The binder, a nanobody, covers a surface of holo-[acyl-carrier-protein] synthase from Bacillota that is formed by β-strands, their connecting loops and an adjoining helix. All structures and outcomes described here are computed, with effects on binding inferred from models of the complex rather than measured.

Target sequence: MIVGIGCDIIEIERIARAIKRESFIRRVFTAEEAAYCQRRGQQAAASFAARFAAKEAVLKALGTGLREGSLQEIAVDNDGLGKPLVQLSGHFAMLAKQLGVKNIQISLSHSRELATAYVIMEDDK

Starting nanobody: DVQLVESGGGLVQPGGSLRLSCAASGFTSKISAMSWFRQAPGKEREFIGAILLGNGGIYYADSEKGRFTISRDNSKNTLYLQMNSLRPEDTAVYYCAAGGAIAPREEKMYDYWGQGTLVTVSS

A model of the two together, with the target as the first chain:
Amino acid sequence: MIVGIGCDIIEIERIARAIKRESFIRRVFTAEEAAYCQRRGQQAAASFAARFAAKEAVLKALGTGLREGSLQEIAVDNDGLGKPLVQLSGHFAMLAKQLGVKNIQISLSHSRELATAYVIMEDDK
Amino acid sequence: DVQLVESGGGLVQPGGSLRLSCAASGFTSKISAMSWFRQAPGKEREFIGAILLGNGGIYYADSEKGRFTISRDNSKNTLYLQMNSLRPEDTAVYYCAAGGAIAPREEKMYDYWGQGTLVTVSS
Repeated sequence: MIVGIGCDIIEIERIARAIKRESFIRRVFTAEEAAYCQRRGQQAAASFAARFAAKEAVLKALGTGLREGSLQEIAVDNDGLGKPLVQLSGHFAMLAKQLGVKNIQISLSHSRELATAYVIMEDDK
Repeated sequence: DVQLVESGGGLVQPGGSLRLSCAASGFTSKISAMSWFRQAPGKEREFIGAILLGNGGIYYADSEKGRFTISRDNSKNTLYLQMNSLRPEDTAVYYCAAGGAIAPREEKMYDYWGQGTLVTVSS
């Protein structure tokens, strides 16, 4: 059964300005996420923005704000085929366990100006 | 019943190699990841790496890059850990674990554990 859903949309330019500060990158993204996005060249800002939107969408799907834990605990990675996936750690992993979440599906997209993310969380029923 | 049985542990010389196996049975739809952990004497259990059963994605602890390789035989539901260039500090009990895939690095997210296999790296 679906136990949570979330989506988020964000202006790529807002993220493009924020990532000029190394402290923002270190606070929001894992080292692996940052490296992946930076390898996208001219698409780096869009890639960062999509991942930021994904983290926000995950919070909405969990039904929580960022009161405890860190956005690094909501990591976006890619499988061998390039499909994005979410891995949780720390506070958000424990919250997901308490809510009975067994599977998380995400989809990322962007235009020239906006990045979006959609998240569906399922139990094992 | 979910059962995990590790094998392949033993005594090996520094610089040697060892391949651990974890035979799995009784999996349900709740099981979507398998992993290796280890526990050296007097230390907390340490994540080594995991494989996601759905897409085959493999993830390693940041500290275990390059020497260890995880693989899986889907036909036998067996997880492997190939360990190369072994050092005395790799001496530990190695555990296989199974659980959900949403947080594969988190020990607490694994519901099922094997009894462990001892690896001793010593001259």

Numbering is sequential along each chain and follows no antibody scheme. At the start, the binder's CDR3 supplies most of the interface, lying over target residues between Q87 and I104. CDR2 meets the target around D77 and D79, and CDR1 reaches its D124. Each trial mutates the best design so far, called the incumbent.

## Trial 1: I102V

If I102V is tested, it should come out behind the incumbent. In CDR3, I102 forms a main-chain hydrogen bond with target L88 and rests against target V101, K102, N103 and I104. Valine keeps the β-branch but is one carbon shorter, so it may fill this site less completely. The variant cannot be placed reliably on the target, and isoleucine stays.

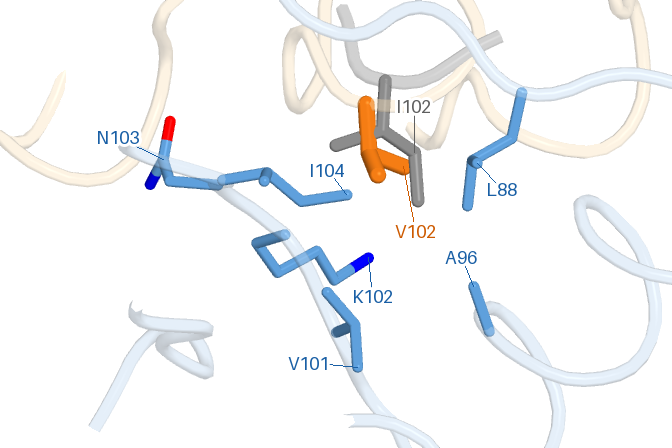
I102V beside target L88, A96 and V101 to I104, with the old side chain in gray, the new in orange and target residues in blue. Each close-up shows one of several predicted models, with close polar atoms joined by dashes; the description keeps to bonds found in a majority of the models.

## Trial 2: A103I

A103I likely disfavors complex formation. The methyl group of binder A103 lies against target L88. A bulkier, branched side chain might disturb how CDR3 settles there, but the model gives no dependable position for the isoleucine. Alanine is retained.

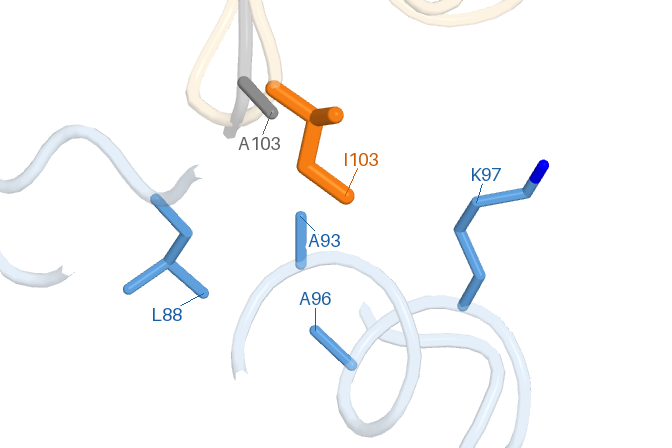
A103I with target L88, A93, A96 and K97.

## Trial 3: P104S and E106S

Binding with P104S and E106S is predicted to worsen greatly. In the incumbent's CDR3, P104 touches target Q87, while E106 lies against target S89 and hydrogen-bonds to the backbone of G90. Two serines offer less surface and may loosen the loop. No trustworthy complex emerges, and the pair is dropped without either mutation being singled out as the cause.

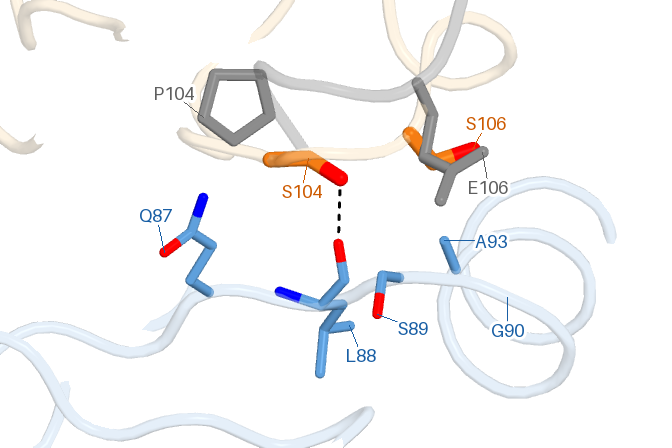
P104S and E106S with target Q87 to G90 and A93.

## Trial 4: G54S and E106A

What G54S and E106A do, in the prediction, is sharply reduce binding. Binder G54, in CDR2, has no consistent target contact, whereas alanine at 106 removes the carboxylate that reaches target G90. Position 106 is shared with the previous trial, but replacing glycine could also strain CDR2. The binding geometry is too uncertain to decide, and neither mutation is kept.

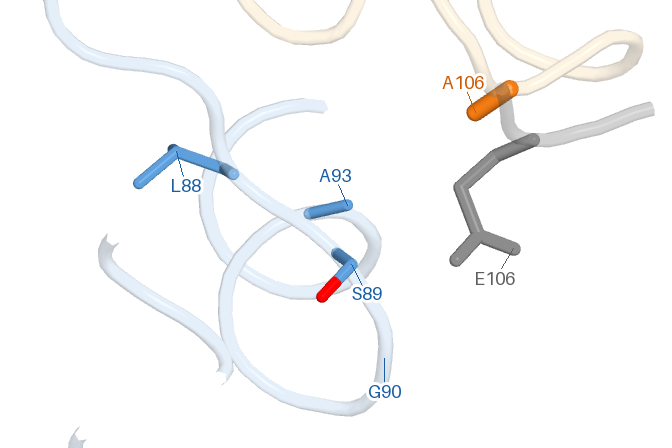
E106A with target L88, S89, G90 and A93.

## Trial 5: Y59L

Introduced into the binder, Y59L gives a predicted affinity that is severely compromised. The CDR2 tyrosine lies against target D77 and Q87. A flat ring with a hydroxyl plausibly suits these polar neighbors better than a shorter aliphatic group, although the leucine variant has no reliable modelled arrangement. Tyrosine remains.

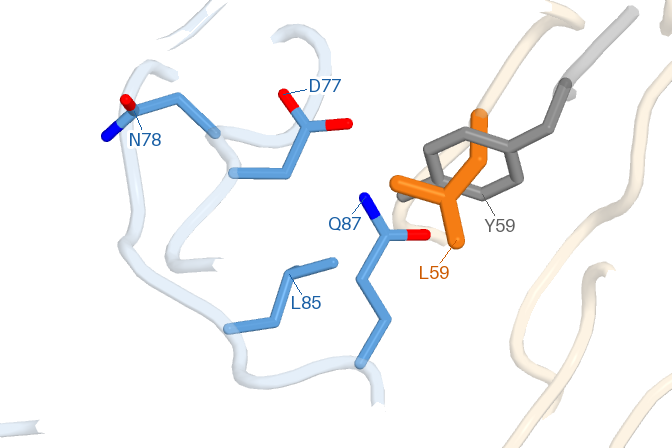
Y59L with target D77, N78, L85 and Q87.

## Trial 6: A103F

If A103F is tested, it should fall far behind the incumbent. A large ring replaces the methyl group that meets target L88. Accommodating it may require CDR3 to shift at the expense of other contacts, but the complex is too poorly defined to show this. The incumbent is unchanged.

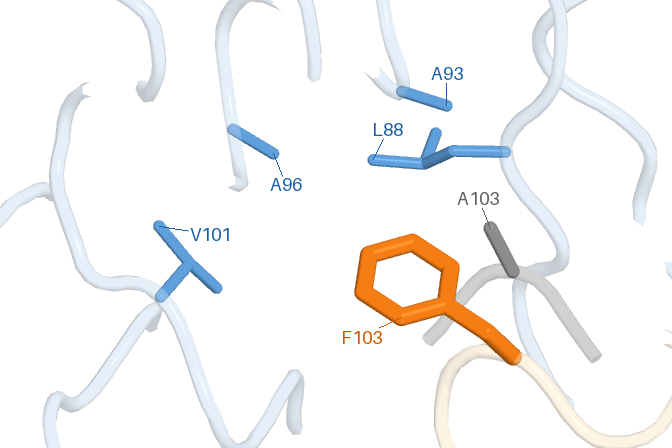
A103F with target L88, A93, A96 and V101.

## Trial 7: R105K

R105K likely works against complex formation. Binder R105, in CDR3, only grazes target Q87, and lysine preserves its charge. The variant cannot be positioned with confidence, and the contacts do not explain the loss. Arginine is kept.

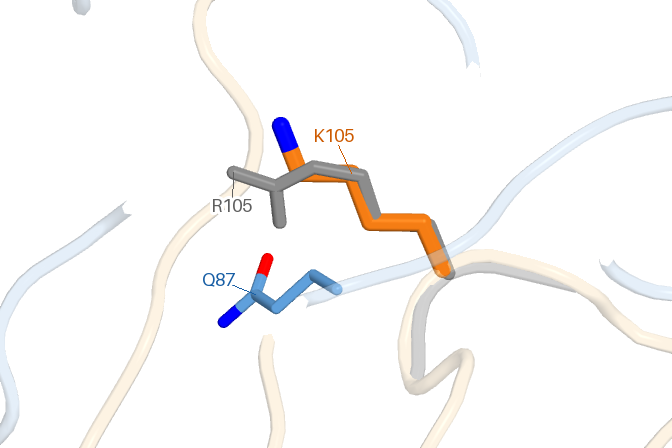
R105K with target Q87.

## Trial 8: K30S and I102V

Binding with K30S and I102V is expected to worsen. Serine removes the salt bridge between CDR1 residue K30 and target D124, while valine again shortens the side chain facing target V101 to I104. The new contacts are unresolved. Because I102V is unfavorable alone, the result says little about K30S, and the starting design remains the incumbent.

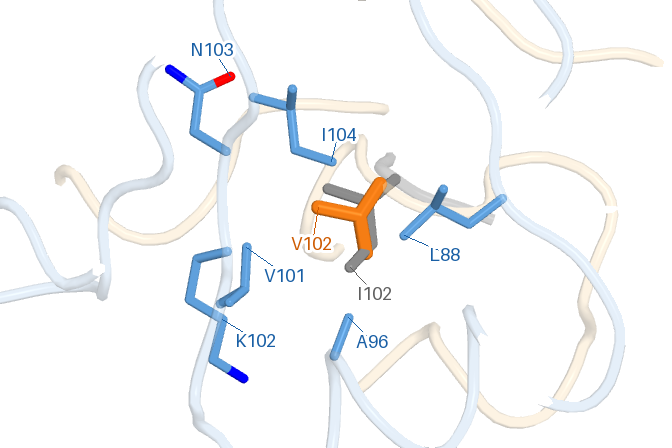
I102V with target L88, A96 and V101 to I104.

## Trial 9: K30S and P104L

In essence, K30S and P104L boost predicted binding. Binder S30 gives up the salt bridge but still touches target D124. Binder L104 lies against target Q87, as proline did, and adds a hydrogen bond to it from its own backbone. The backbone of binder A101 also bonds to Q87, while binder Y59 trades its contact with Q87 for one with target L85.

Replacing proline frees a backbone NH and relaxes the loop's geometry, which may help CDR3 engage the glutamine. Neither mutation is tested alone, however, so the gain belongs to the pair. Both enter the new incumbent.

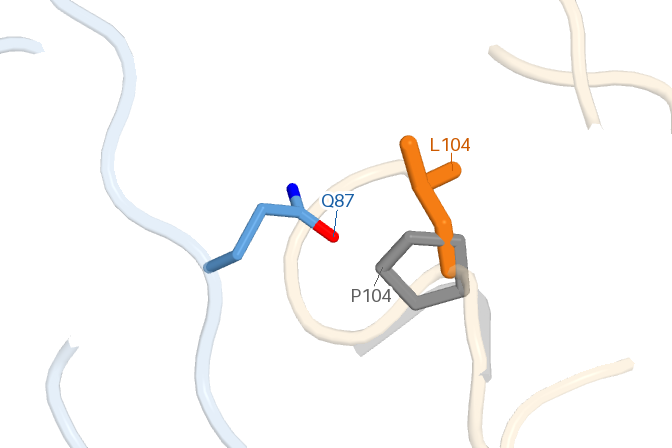
P104L with target Q87.

## Trial 10: A101T

Introduced into this incumbent, A101T gives an improved computed affinity. Binder T101 keeps the backbone bond to target Q87, and adds a main-chain pairing with target K102 and a hydrogen bond to target N103. Threonine may suit this strand because it combines a hydroxyl with a β-branch that favors an extended backbone.

Elsewhere, binder S29 bonds to the backbone of target D124, binder S32 bonds to target N103, and binder L52 meets target D79. Binder A103 loses its packing against target L88, and binder E106 its bond to target G90, so neither contact appears indispensable. A101T is carried forward.

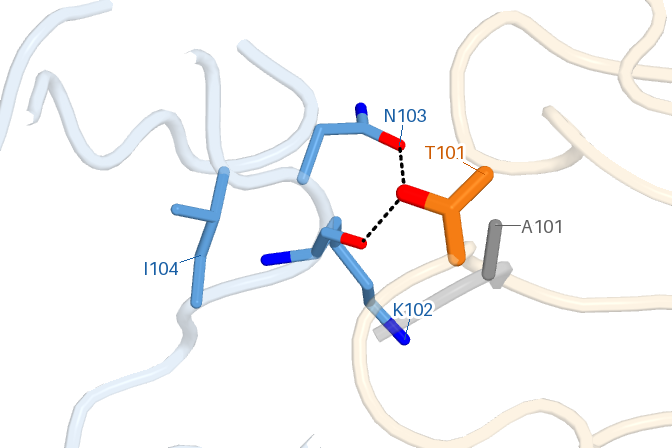
A101T with target K102, N103 and I104.

## Trial 11: K108Q

If K108Q is tested, it should trail the incumbent by a wide margin. In CDR3, K108 rests against target M94 and uses its backbone to bond to target K97, both on the helix. Glutamine could keep a backbone bond, which suggests that lysine's long aliphatic stem or its charge matters. No credible placement of the variant confirms this, and lysine stays.

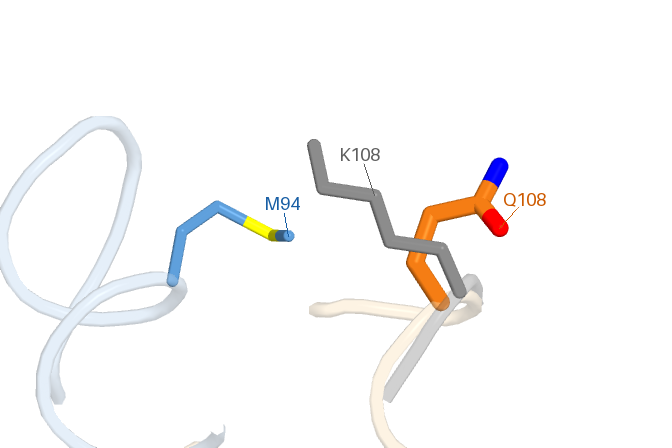
K108Q, laid onto the earlier design's pose, with target M94.

## Trial 12: S32A

S32A likely disfavors complex formation strongly. It deletes the CDR1 hydroxyl that hydrogen-bonds to target N103, also a partner of binder T101. That bond may help hold both loops against the same strand, although the variant's own contacts cannot be established. Serine is retained.

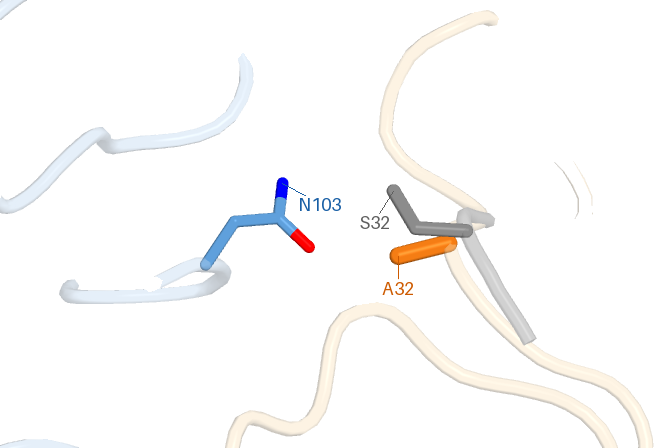
S32A, laid onto the earlier design's pose, with target N103.

## Trial 13: T101V and A103F

Modelled binding with T101V and A103F worsens. Binder V101 keeps the backbone bond to target Q87 but loses threonine's bonds to target K102 and N103. Where binder A103 only skims the surface, F103 packs against target L88, A93, A96 and K97, and binder D111 gains a salt bridge with K97. However, binder S29 and S32 lose their bonds to target D124 and N103, and binder Y59 leaves target Q87, which it touches in the incumbent.

The ring can therefore fit in this setting, but the added contacts apparently do not repay those lost. The two effects cannot be separated, and neither mutation is adopted.

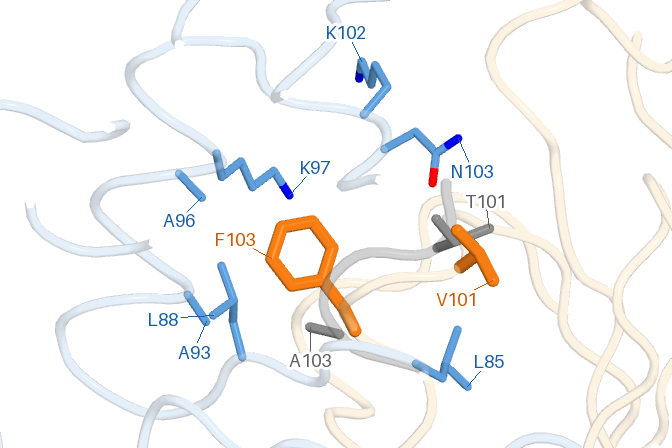
T101V and A103F with target L88, A93, A96, K97, K102 and N103.

## Trial 14: T101S

What T101S does is greatly reduce predicted binding. Serine reproduces threonine's hydrogen bonds to target Q87, K102 and N103, so those do not explain the result. The losses lie farther away, where binder L52, Y59 and K108 part from target D79, Q87 and M94, respectively. Threonine's methyl group may steady the loop and hence the whole binder. Taken with alanine and valine, serine suggests that both branch and hydroxyl are useful, and T101 stays.

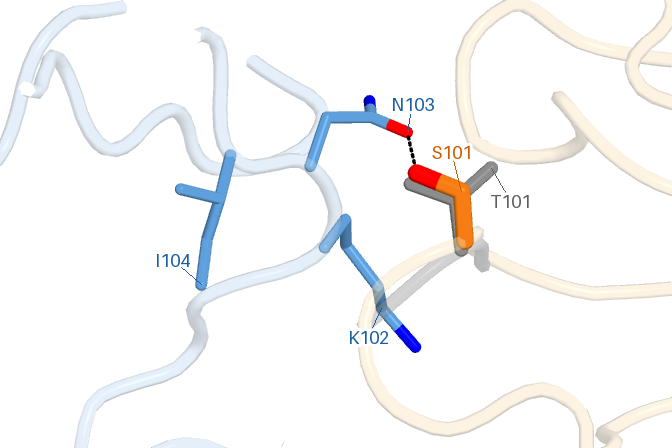
T101S with target K102, N103 and I104.

## Trial 15: I102L

Introduced into the binder, I102L compromises the expected affinity. Leucine keeps the main-chain bond to target L88 and adds one to target K102. It still contacts target A96, V101 and I104, but packs against L88 instead of K102 and N103. The backbone of binder T101 gains a bond to target N103, while binder S29 loses its bond to target D124. These exchanges do not clearly explain the decline, though isoleucine's shape may follow the strand better. Isoleucine is kept.

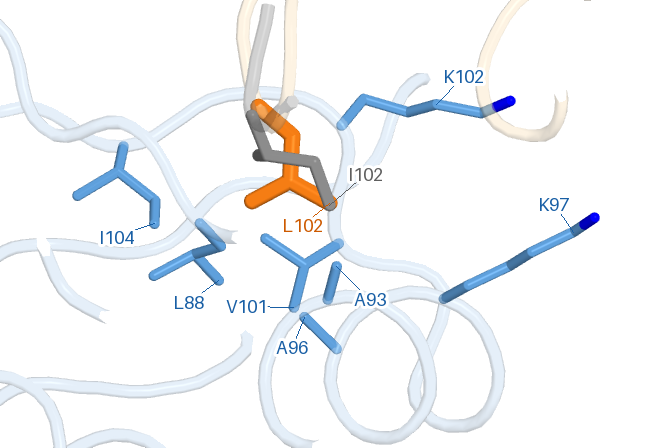
I102L with target L88, A96, V101, K102 and I104.

## Trial 16: R105M

If R105M is tested, it should rank below the incumbent. In that design, binder R105 forms a salt bridge with target D77, whereas methionine merely brushes target Q87. Contacts of binder Y59 with target Q87 and of binder I102 with target A96 also disappear. Lost charge is a plausible cause, but the earlier lysine result suggests that arginine's reach or guanidinium group also counts. The mutation is discarded.

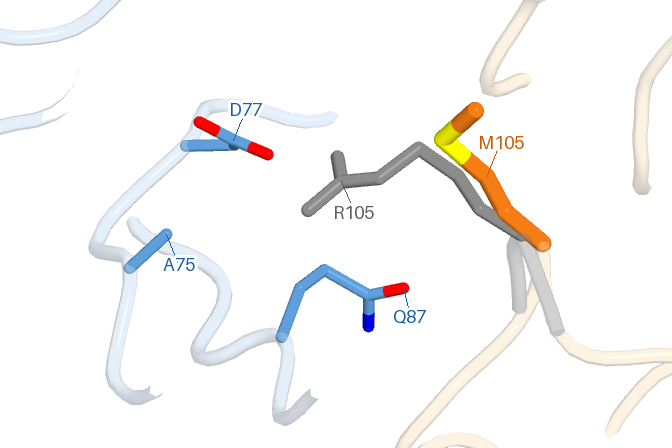
R105M with target A75, D77 and Q87.

## The resulting design and the target's preferences

The best design overall carries K30S, A101T and P104L. It is predicted to bind far better than the start, with moderate confidence in the modelled interface.

Final nanobody: DVQLVESGGGLVQPGGSLRLSCAASGFTSSISAMSWFRQAPGKEREFIGAILLGNGGIYYADSEKGRFTISRDNSKNTLYLQMNSLRPEDTAVYYCAAGGTIALREEKMYDYWGQGTLVTVSS

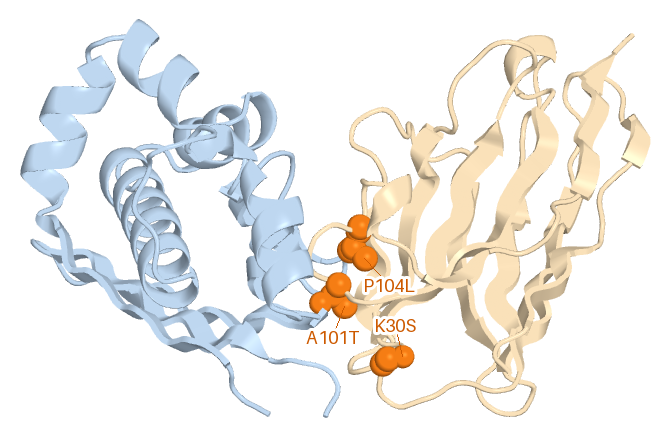
The whole final complex, with the target pale blue, the binder pale orange and the side chains changed by K30S, A101T and P104L as orange spheres.

The predictions favor a CDR3 whose backbone hydrogen-bonds to target Q87, L88 and K102. In the binder, this goes with threonine at 101 to engage target N103, isoleucine at 102 to meet target A96, V101 and I104, and a small alanine at 103. Leucine at 104 is favored together with serine at 30. Around this core, the preferred binder side chains are a serine at 32 for target N103, a tyrosine at 59 across target D77, L85 and Q87, an arginine at 105 for target D77, and a lysine at 108 against target M94.

The predictions argue against enlarging binder residue 103 and, less certainly, against shortening E106, which is only changed alongside other residues. They also discourage seemingly conservative exchanges such as T101S, I102V, I102L and R105K, since this surface appears to select for side-chain shape as well as polarity and charge.